# Minibinder variants against an Actinomycetota polymerase nucleotidyl transferase domain-containing protein

The starting design is a 72-residue minibinder for which no reliable position on the target is predicted. The target is a polymerase nucleotidyl transferase domain-containing protein from Actinomycetota, possibly one domain of a longer chain. All structures and outcomes here are computed predictions, untested by experiment.

Target sequence: MRSWLPGGDNGDVTVDLRDSRIAEVCRRYGVAELSVFGSVARGDDTDSSDVDLLYVLAPDSKLGFEIVDLRDELEKIVGRHVDLVPKSRLKWVIRDRVLAEARVLYAA

Starting design: VLEKLRRLLRKFLRFLEMALRVIRYYILYKNPDPDNPPPNTPAPWYAEPDPEEIARFFEQFFEALRRILAEA

Folding the sequences together gives this model.
Amino acid sequence: MRSWLPGGDNGDVTVDLRDSRIAEVCRRYGVAELSVFGSVARGDDTDSSDVDLLYVLAPDSKLGFEIVDLRDELEKIVGRHVDLVPKSRLKWVIRDRVLAEARVLYAA
Amino acid sequence: VLEKLRRLLRKFLRFLEMALRVIRYYILYKNPDPDNPPPNTPAPWYAEPDPEEIARFFEQFFEALRRILAEA
């Protein structure tokens, strides 16, 4: 058994993309899958980098105006600017690269 | 009534903010290369625009506006 867990009591402001609040928000807005991609997923982000998130809506869910509220809530949890991208509409020029680097944060 | 209108307009302005981030990069980077994407490209530029989604957004905005005005 490994007893070492870095970040146990450090108390510093750290972006936690696995935060349980993310799962609660996703459930409330009907998001079936949320993944991080881009510089944060690759580990080469800076403190000022946006957090790029890829989403899939549940089959009976649709977002219109609520996309603004979803982004705002995720930004409050993450503490950084969030960009939301629908997985179903990724441009072909970058699709393979985005999907290869994406890391799932939430799946219903 | 006024508070509901203020919230609706704030959401609309936030939506425009999201759209303007994409428009700036679209103007600056007109010819994407699949092997060499523009540096520091904002994530919304990665998605194809969907006219039906845009239309749905405006329909929801105007429906919300009508509901607020009917309460007055």
């Amino acid at each position: 058994m490994r007893s070492w867990l870095p970040g146990g009591d450090n108390g510093d402001v750290t972006v936690d993309l696995r935060d349980s609040r993310i799962a609660e928000v996703c459930r409330r807005y009907g998001v079936a899958e949320l993944s991080v991609f881009g510089s944060v997923a690759r580990g080469d982000d800076t403190d000022s980098s946006d957090v790029d998130l890829l989403y899939v809506l549940a089959p009976d869910s649709k977002l219109g105006f609520e996309i603004v509220d979803l982004r705002d809530e995720l930004e409050k949890i993450v503490g950084r600017h969030v960009d939301l991208v629908p997985k179903s509409r990724l441009k072909w020029v970058i699709r393979d690269r985005v999907l290869a680097e994406a890391r799932v944060l939430y799946a219903a | 009534v006024l508070e509901k209108l203020r919230r609706l307009l704030r959401k609309f302005l936030r939506f425009l903010e999201m759209a303007l981030r994409v428009i700036r990069y679209y103007i600056l980077y007109k010819n994407p290369d699949p092997d060499n994407p523009p540096p520091n490209t904002p994530a919304p530029w990665y998605a194809e625009p969907d006219p039906e989604e845009i239309a749905r957004f405006f329909e929801q905005f105007f429906e919300a506006l009508r509901r607020i005005l009917a309460e007055a």

Each mutant is made from the best design so far and compared with it. Replacements are always in the binder.

1. K to R at position 11, in the first helix, ranks far better than the start. The binder now has a defined pose, with R11 lying against target F65 and forming a salt bridge with target D69. Both side chains are positive, so the advantage may come from arginine's flat guanidinium group, which suits both aromatic rings and carboxylates. R11 is carried forward.

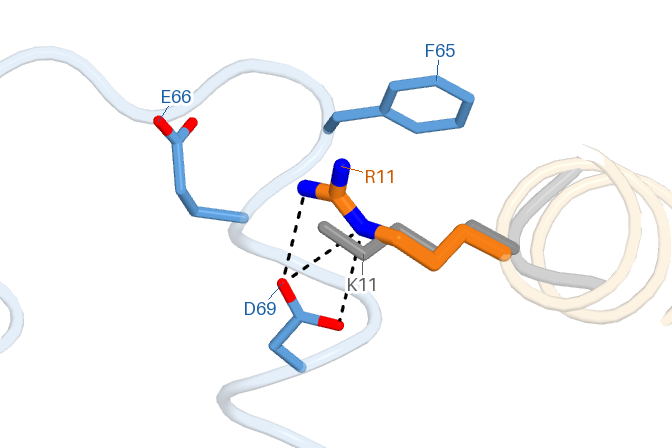
K to R at position 11, with the old side chain in gray, the new one in orange, and target F65, E66 and D69 in blue. Here and below, any dashes link polar atoms that lie close in one sampled model; some don't hold up in repeat predictions, and the text doesn't count them.

2. E to D at position 48, in the long loop between the helices, ranks worse. The shorter acid keeps the backbone-to-backbone hydrogen bond with target R89 and trades packing on target K91 for a salt bridge, but another hydrogen bond from its backbone to R89 disappears. Glutamate's reach may fit this stretch better, and E48 stays.

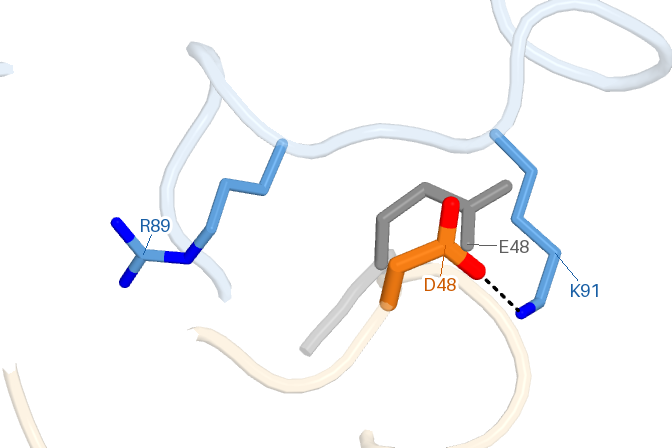
E to D at position 48, beside target R89 and K91.

3. R to F at position 14, in the first helix, is predicted to destabilize the complex severely. Although close to the positive target R71, R14 touches target V68 and forms salt bridges with target D72 and E75. With phenylalanine the binder cannot be placed reliably, probably because a neutral ring cannot pair with these acids.

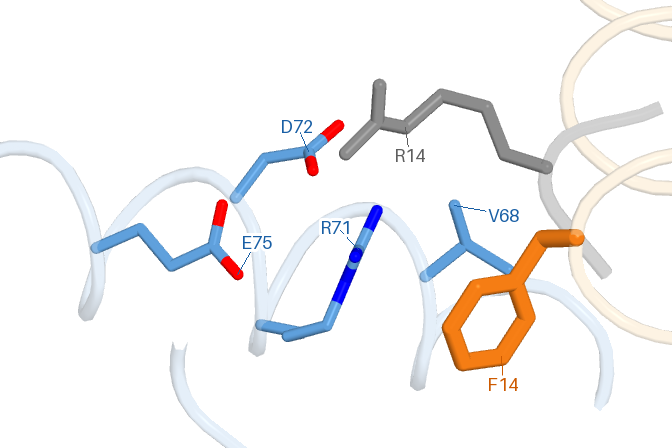
R to F at position 14, with target V68, R71, D72 and E75.

4. D to H at position 50, late in the loop, underperforms badly in silico. D50 rests against target R89, whereas the mutant has no dependable pose. Histidine is bulkier and lacks the negative charge, and either difference could matter.

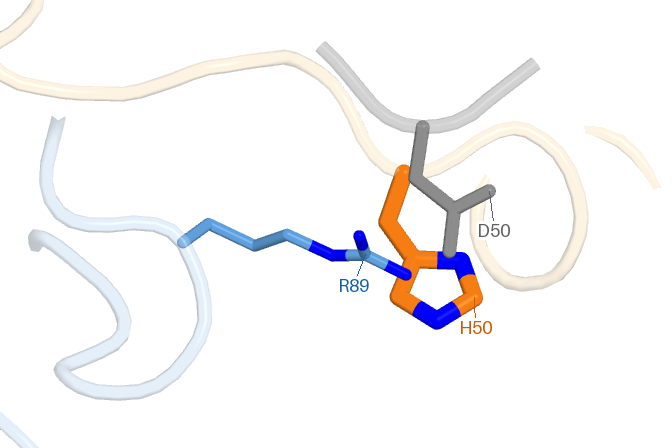
D to H at position 50, with target R89.

5. F to S at position 57, in the second helix, is expected to help greatly. F57 only packs against target F65, while serine touches both G64 and F65 of the target and hydrogen bonds to the F65 backbone. A small polar residue plausibly lets the helix settle against that backbone. Binder R11 also gains a salt bridge with target E66 and binder F15 reaches F65, though binder R14 loses target E75. S57 joins R11 in the best design so far.

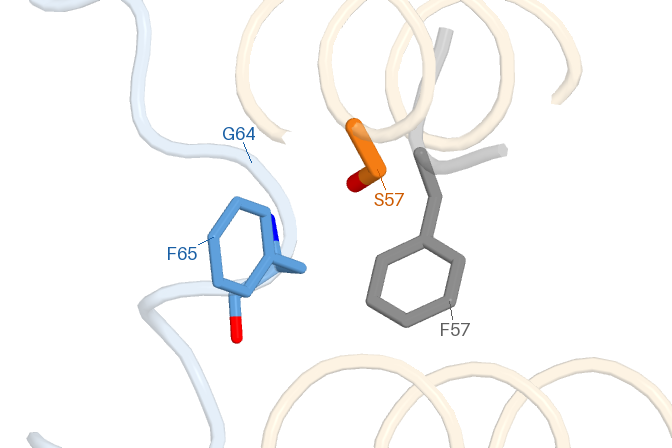
F to S at position 57, next to target G64 and F65.

6. S to A at position 57 ranks worse. Alanine still touches target G64 and F65 but has no hydroxyl to bond with the F65 backbone, and the bridge from binder R11 to target E66 also goes. This suggests that serine contributes its hydrogen bond as well as its small size.

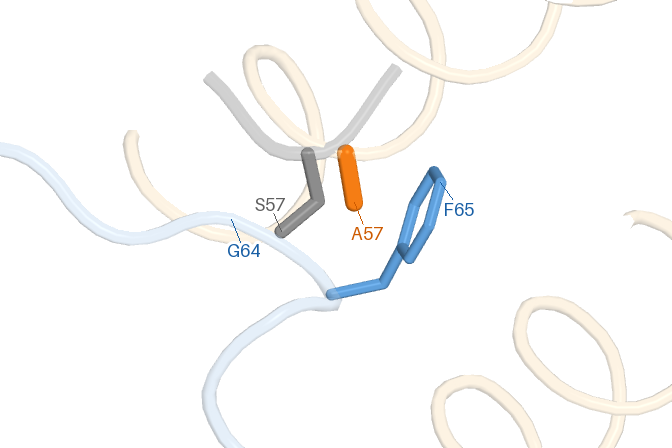
S to A at position 57, next to target G64 and F65.

7. P to Q at position 34, in the loop, is expected to hurt a great deal. Proline sits against the hydrophobic target I94, while glutamine finds no lasting partner. Other loop contacts shift: binder P32 leaves target V93 and binder A43 meets target D52. The rigid, nonpolar ring may both cover I94 and shape the loop.

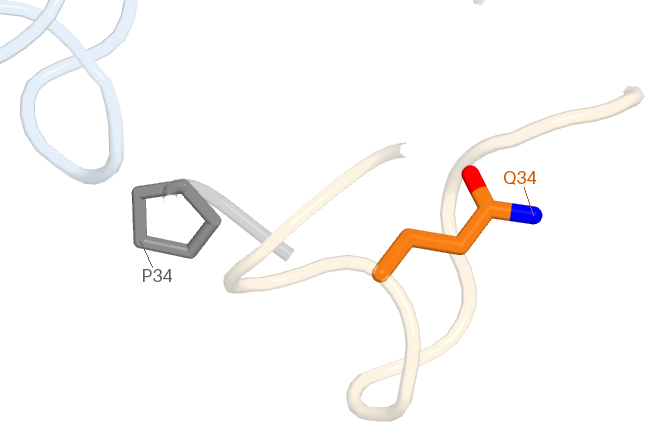
P to Q at position 34, with the old binder laid onto the new pose.

8. P to I at position 32, also in the loop, leaves the ranking about level. P32 touches target K91 and V93, and isoleucine makes no persistent contact, so that packing seems to count for little. The replacement is not carried forward.

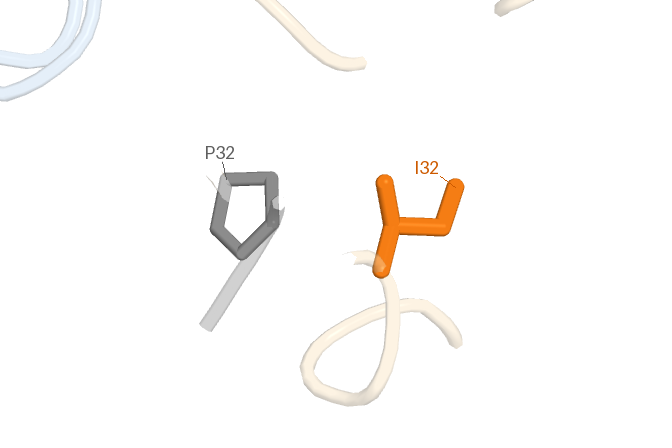
P to I at position 32, with the old binder superimposed on the new pose.

9. K to P at position 30, early in the loop, outperforms the best design so far in silico. Neither residue stays in touch with the target, so contacts do not explain the gain. Proline restricts the backbone and might steady the loop. P30 is kept along with R11 and S57.

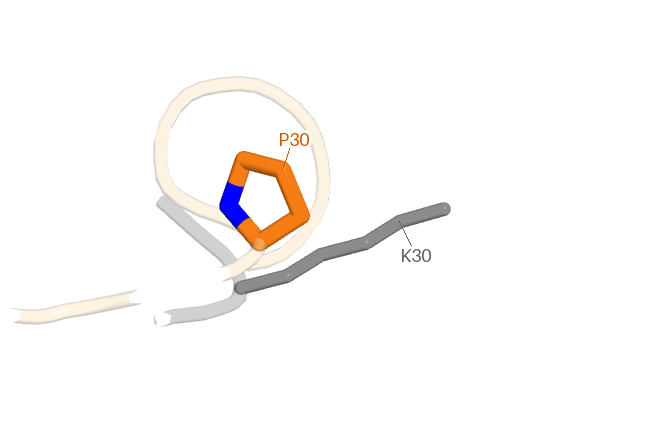
Close-up of K to P at position 30.

10. F to L at position 15, in the first helix, is predicted to destabilize the complex. F15 lies against target F65 and I67; leucine keeps F65 but meets target V68 in place of I67. Binder P34 also comes off target I94, and binder R11 loses its bridge to target E66. The larger aromatic ring probably fills this hydrophobic patch better.

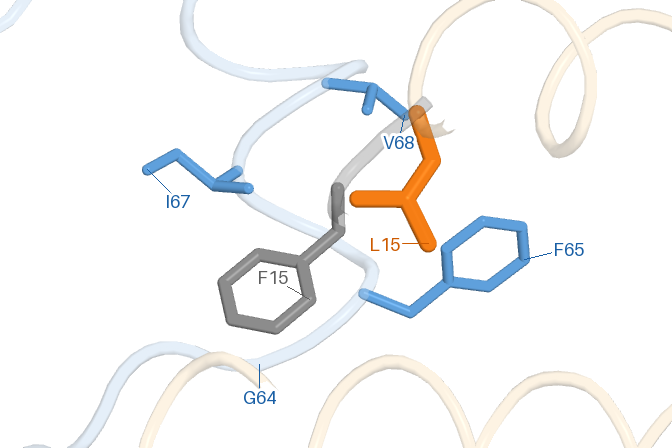
F to L at position 15, among target G64, F65, I67 and V68.

11. P to Y at position 34 ranks far worse. Here proline contacts target I94, and its backbone hydrogen bonds to target R97. Tyrosine lies against target K91 and V93 instead, and binder E48 loses its salt bridge with target R89. Taken with the glutamine mutant, this points to a need for proline's compact, constrained shape.

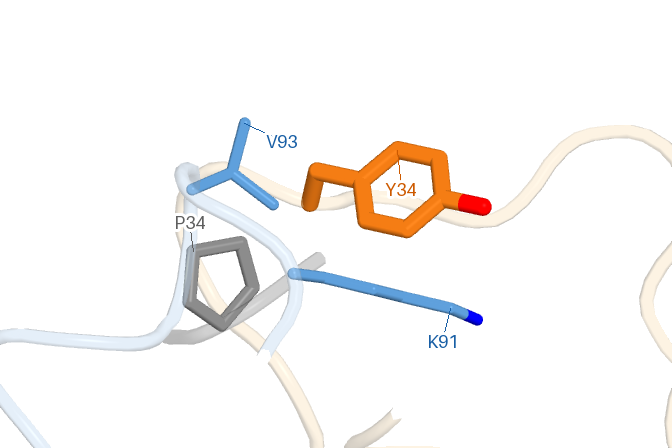
P to Y at position 34, near target K91 and V93, with the old binder laid onto the new pose.

12. A to K at position 43, in the loop, underperforms in silico. Both residues touch target D83, but lysine forms no salt bridge with it. Elsewhere, binder M18 leaves target R71 and binder R56 loses its hydrogen bond to the backbone of target K62. The long side chain may disturb the fit without gaining a charge pair.

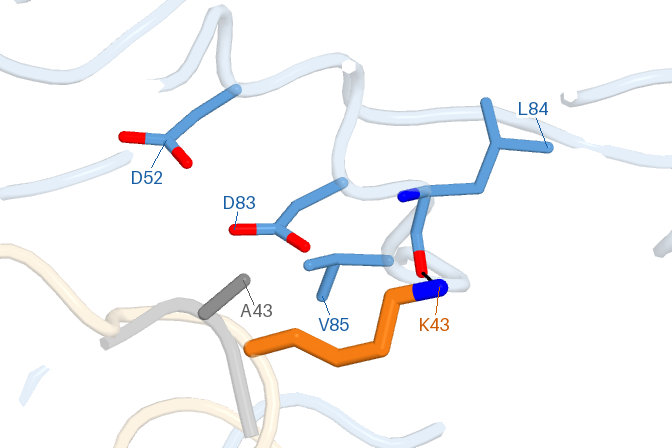
A to K at position 43, with target D52, D83, L84 and V85.

13. R to V at position 11 is predicted to destabilize the complex sharply. Arginine packs against target F65 and bridges to target E66 and D69, whereas valine only grazes F65. Binder L8 and F12 lose F65 too, and binder R14 moves in on F65 and D69. The first helix appears to slip when position 11 lacks arginine's reach and charge.

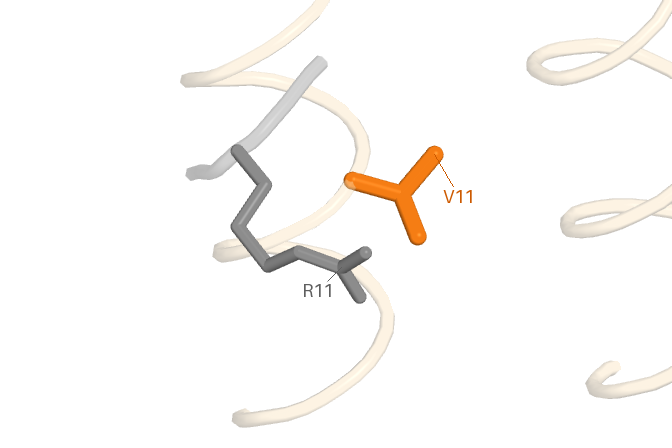
R to V at position 11, with the old binder overlaid on the new pose.

14. D to P at position 50 is expected to hurt. Proline still rests on target R89, but binder E48 loses its salt bridge to that residue and binder P49 loses its backbone hydrogen bond to it. New contacts, including a bridge from binder E53 to R89, apparently do not compensate. A proline here may bend the loop unfavorably.

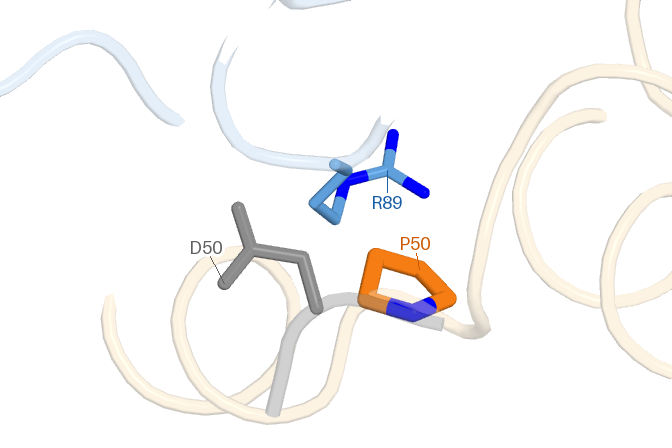
D to P at position 50, beside target R89.

15. D to T at position 50 ranks far worse. Where aspartate lies against target R89, threonine leaves the whole binder without a trustworthy placement. Its branched shape or lack of charge could be responsible, but there are no new contacts to judge from.

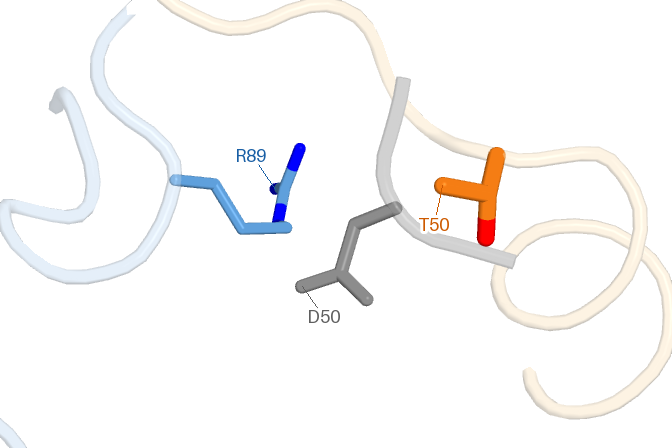
D to T at position 50, with target R89.

16. R to F at position 14, now alongside S57 and P30, again underperforms by a wide margin in silico. In the best design so far, R14 forms a salt bridge with target D72 while sitting near target R71, and with phenylalanine the pose once more becomes uncertain. The pairing with D72 seems to matter despite the like charge nearby.

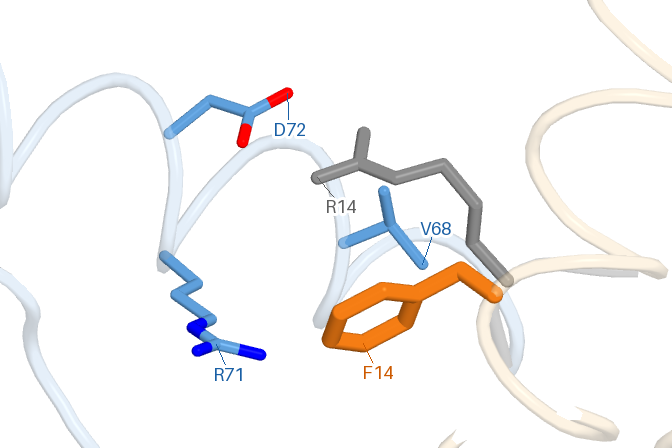
R to F at position 14, with target V68, R71 and D72.

17. D to E at position 50 is expected to hurt severely. Glutamate keeps the packing on target R89 and even adds a salt bridge. However, binder W45 and Y46 lose target I94 and V98 respectively, and binder R11 loses its bridge to target E66. The extra length may pull the loop out of place. Since histidine, proline and threonine also fall short, aspartate's exact geometry probably matters, and charge alone is not enough.

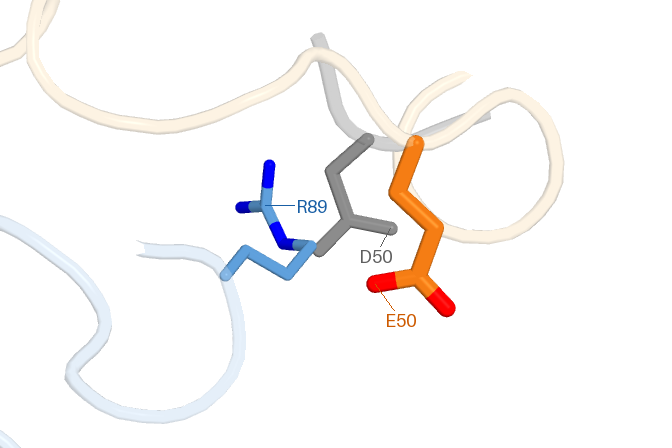
D to E at position 50, beside target R89.

The best design overall is mutant 9, which combines K to R at position 11, F to S at position 57 and K to P at position 30. It ranks far better than the start, and its interface is predicted with confidence.

Final design: VLEKLRRLLRRFLRFLEMALRVIRYYILYPNPDPDNPPPNTPAPWYAEPDPEEIARSFEQFFEALRRILAEA

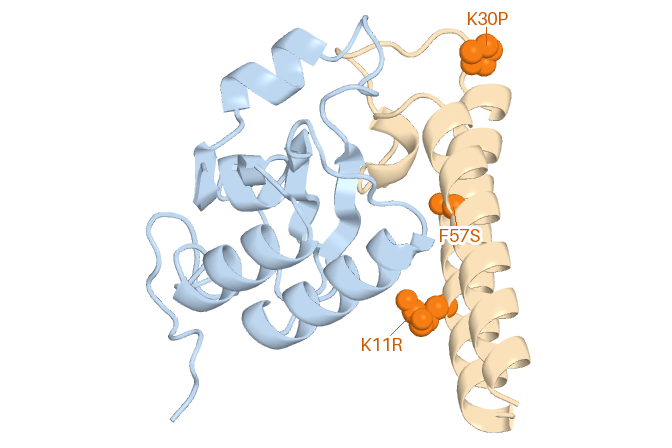
The whole final complex, with the target in pale blue, the binder in pale orange and the side chains that differ from the start as orange spheres.

The predictions favor a binder that surrounds target F65 and pairs with the acids nearby. Binder L8, F12, F15 and F61 supply the hydrophobic cover, with phenylalanine preferred to leucine at position 15, where it also reaches target I67. Arginine is favored at position 11, facing target E66 and D69, and at position 14, facing target D72. Position 57 does best with serine, which joins binder R56 and Q60 in hydrogen bonding to the target backbone from K62 to F65.

In the binder's loop, P34, W45 and Y46 cover target I94, while E48 and D50 lie along target R89. The predictions favor proline at positions 30 and 34, alanine over lysine at 43, glutamate at 48 and aspartate at 50. They argue against losing either arginine, putting a bulky ring at 57, or changing the length of the acids at 48 and 50, even when doing so creates a new salt bridge.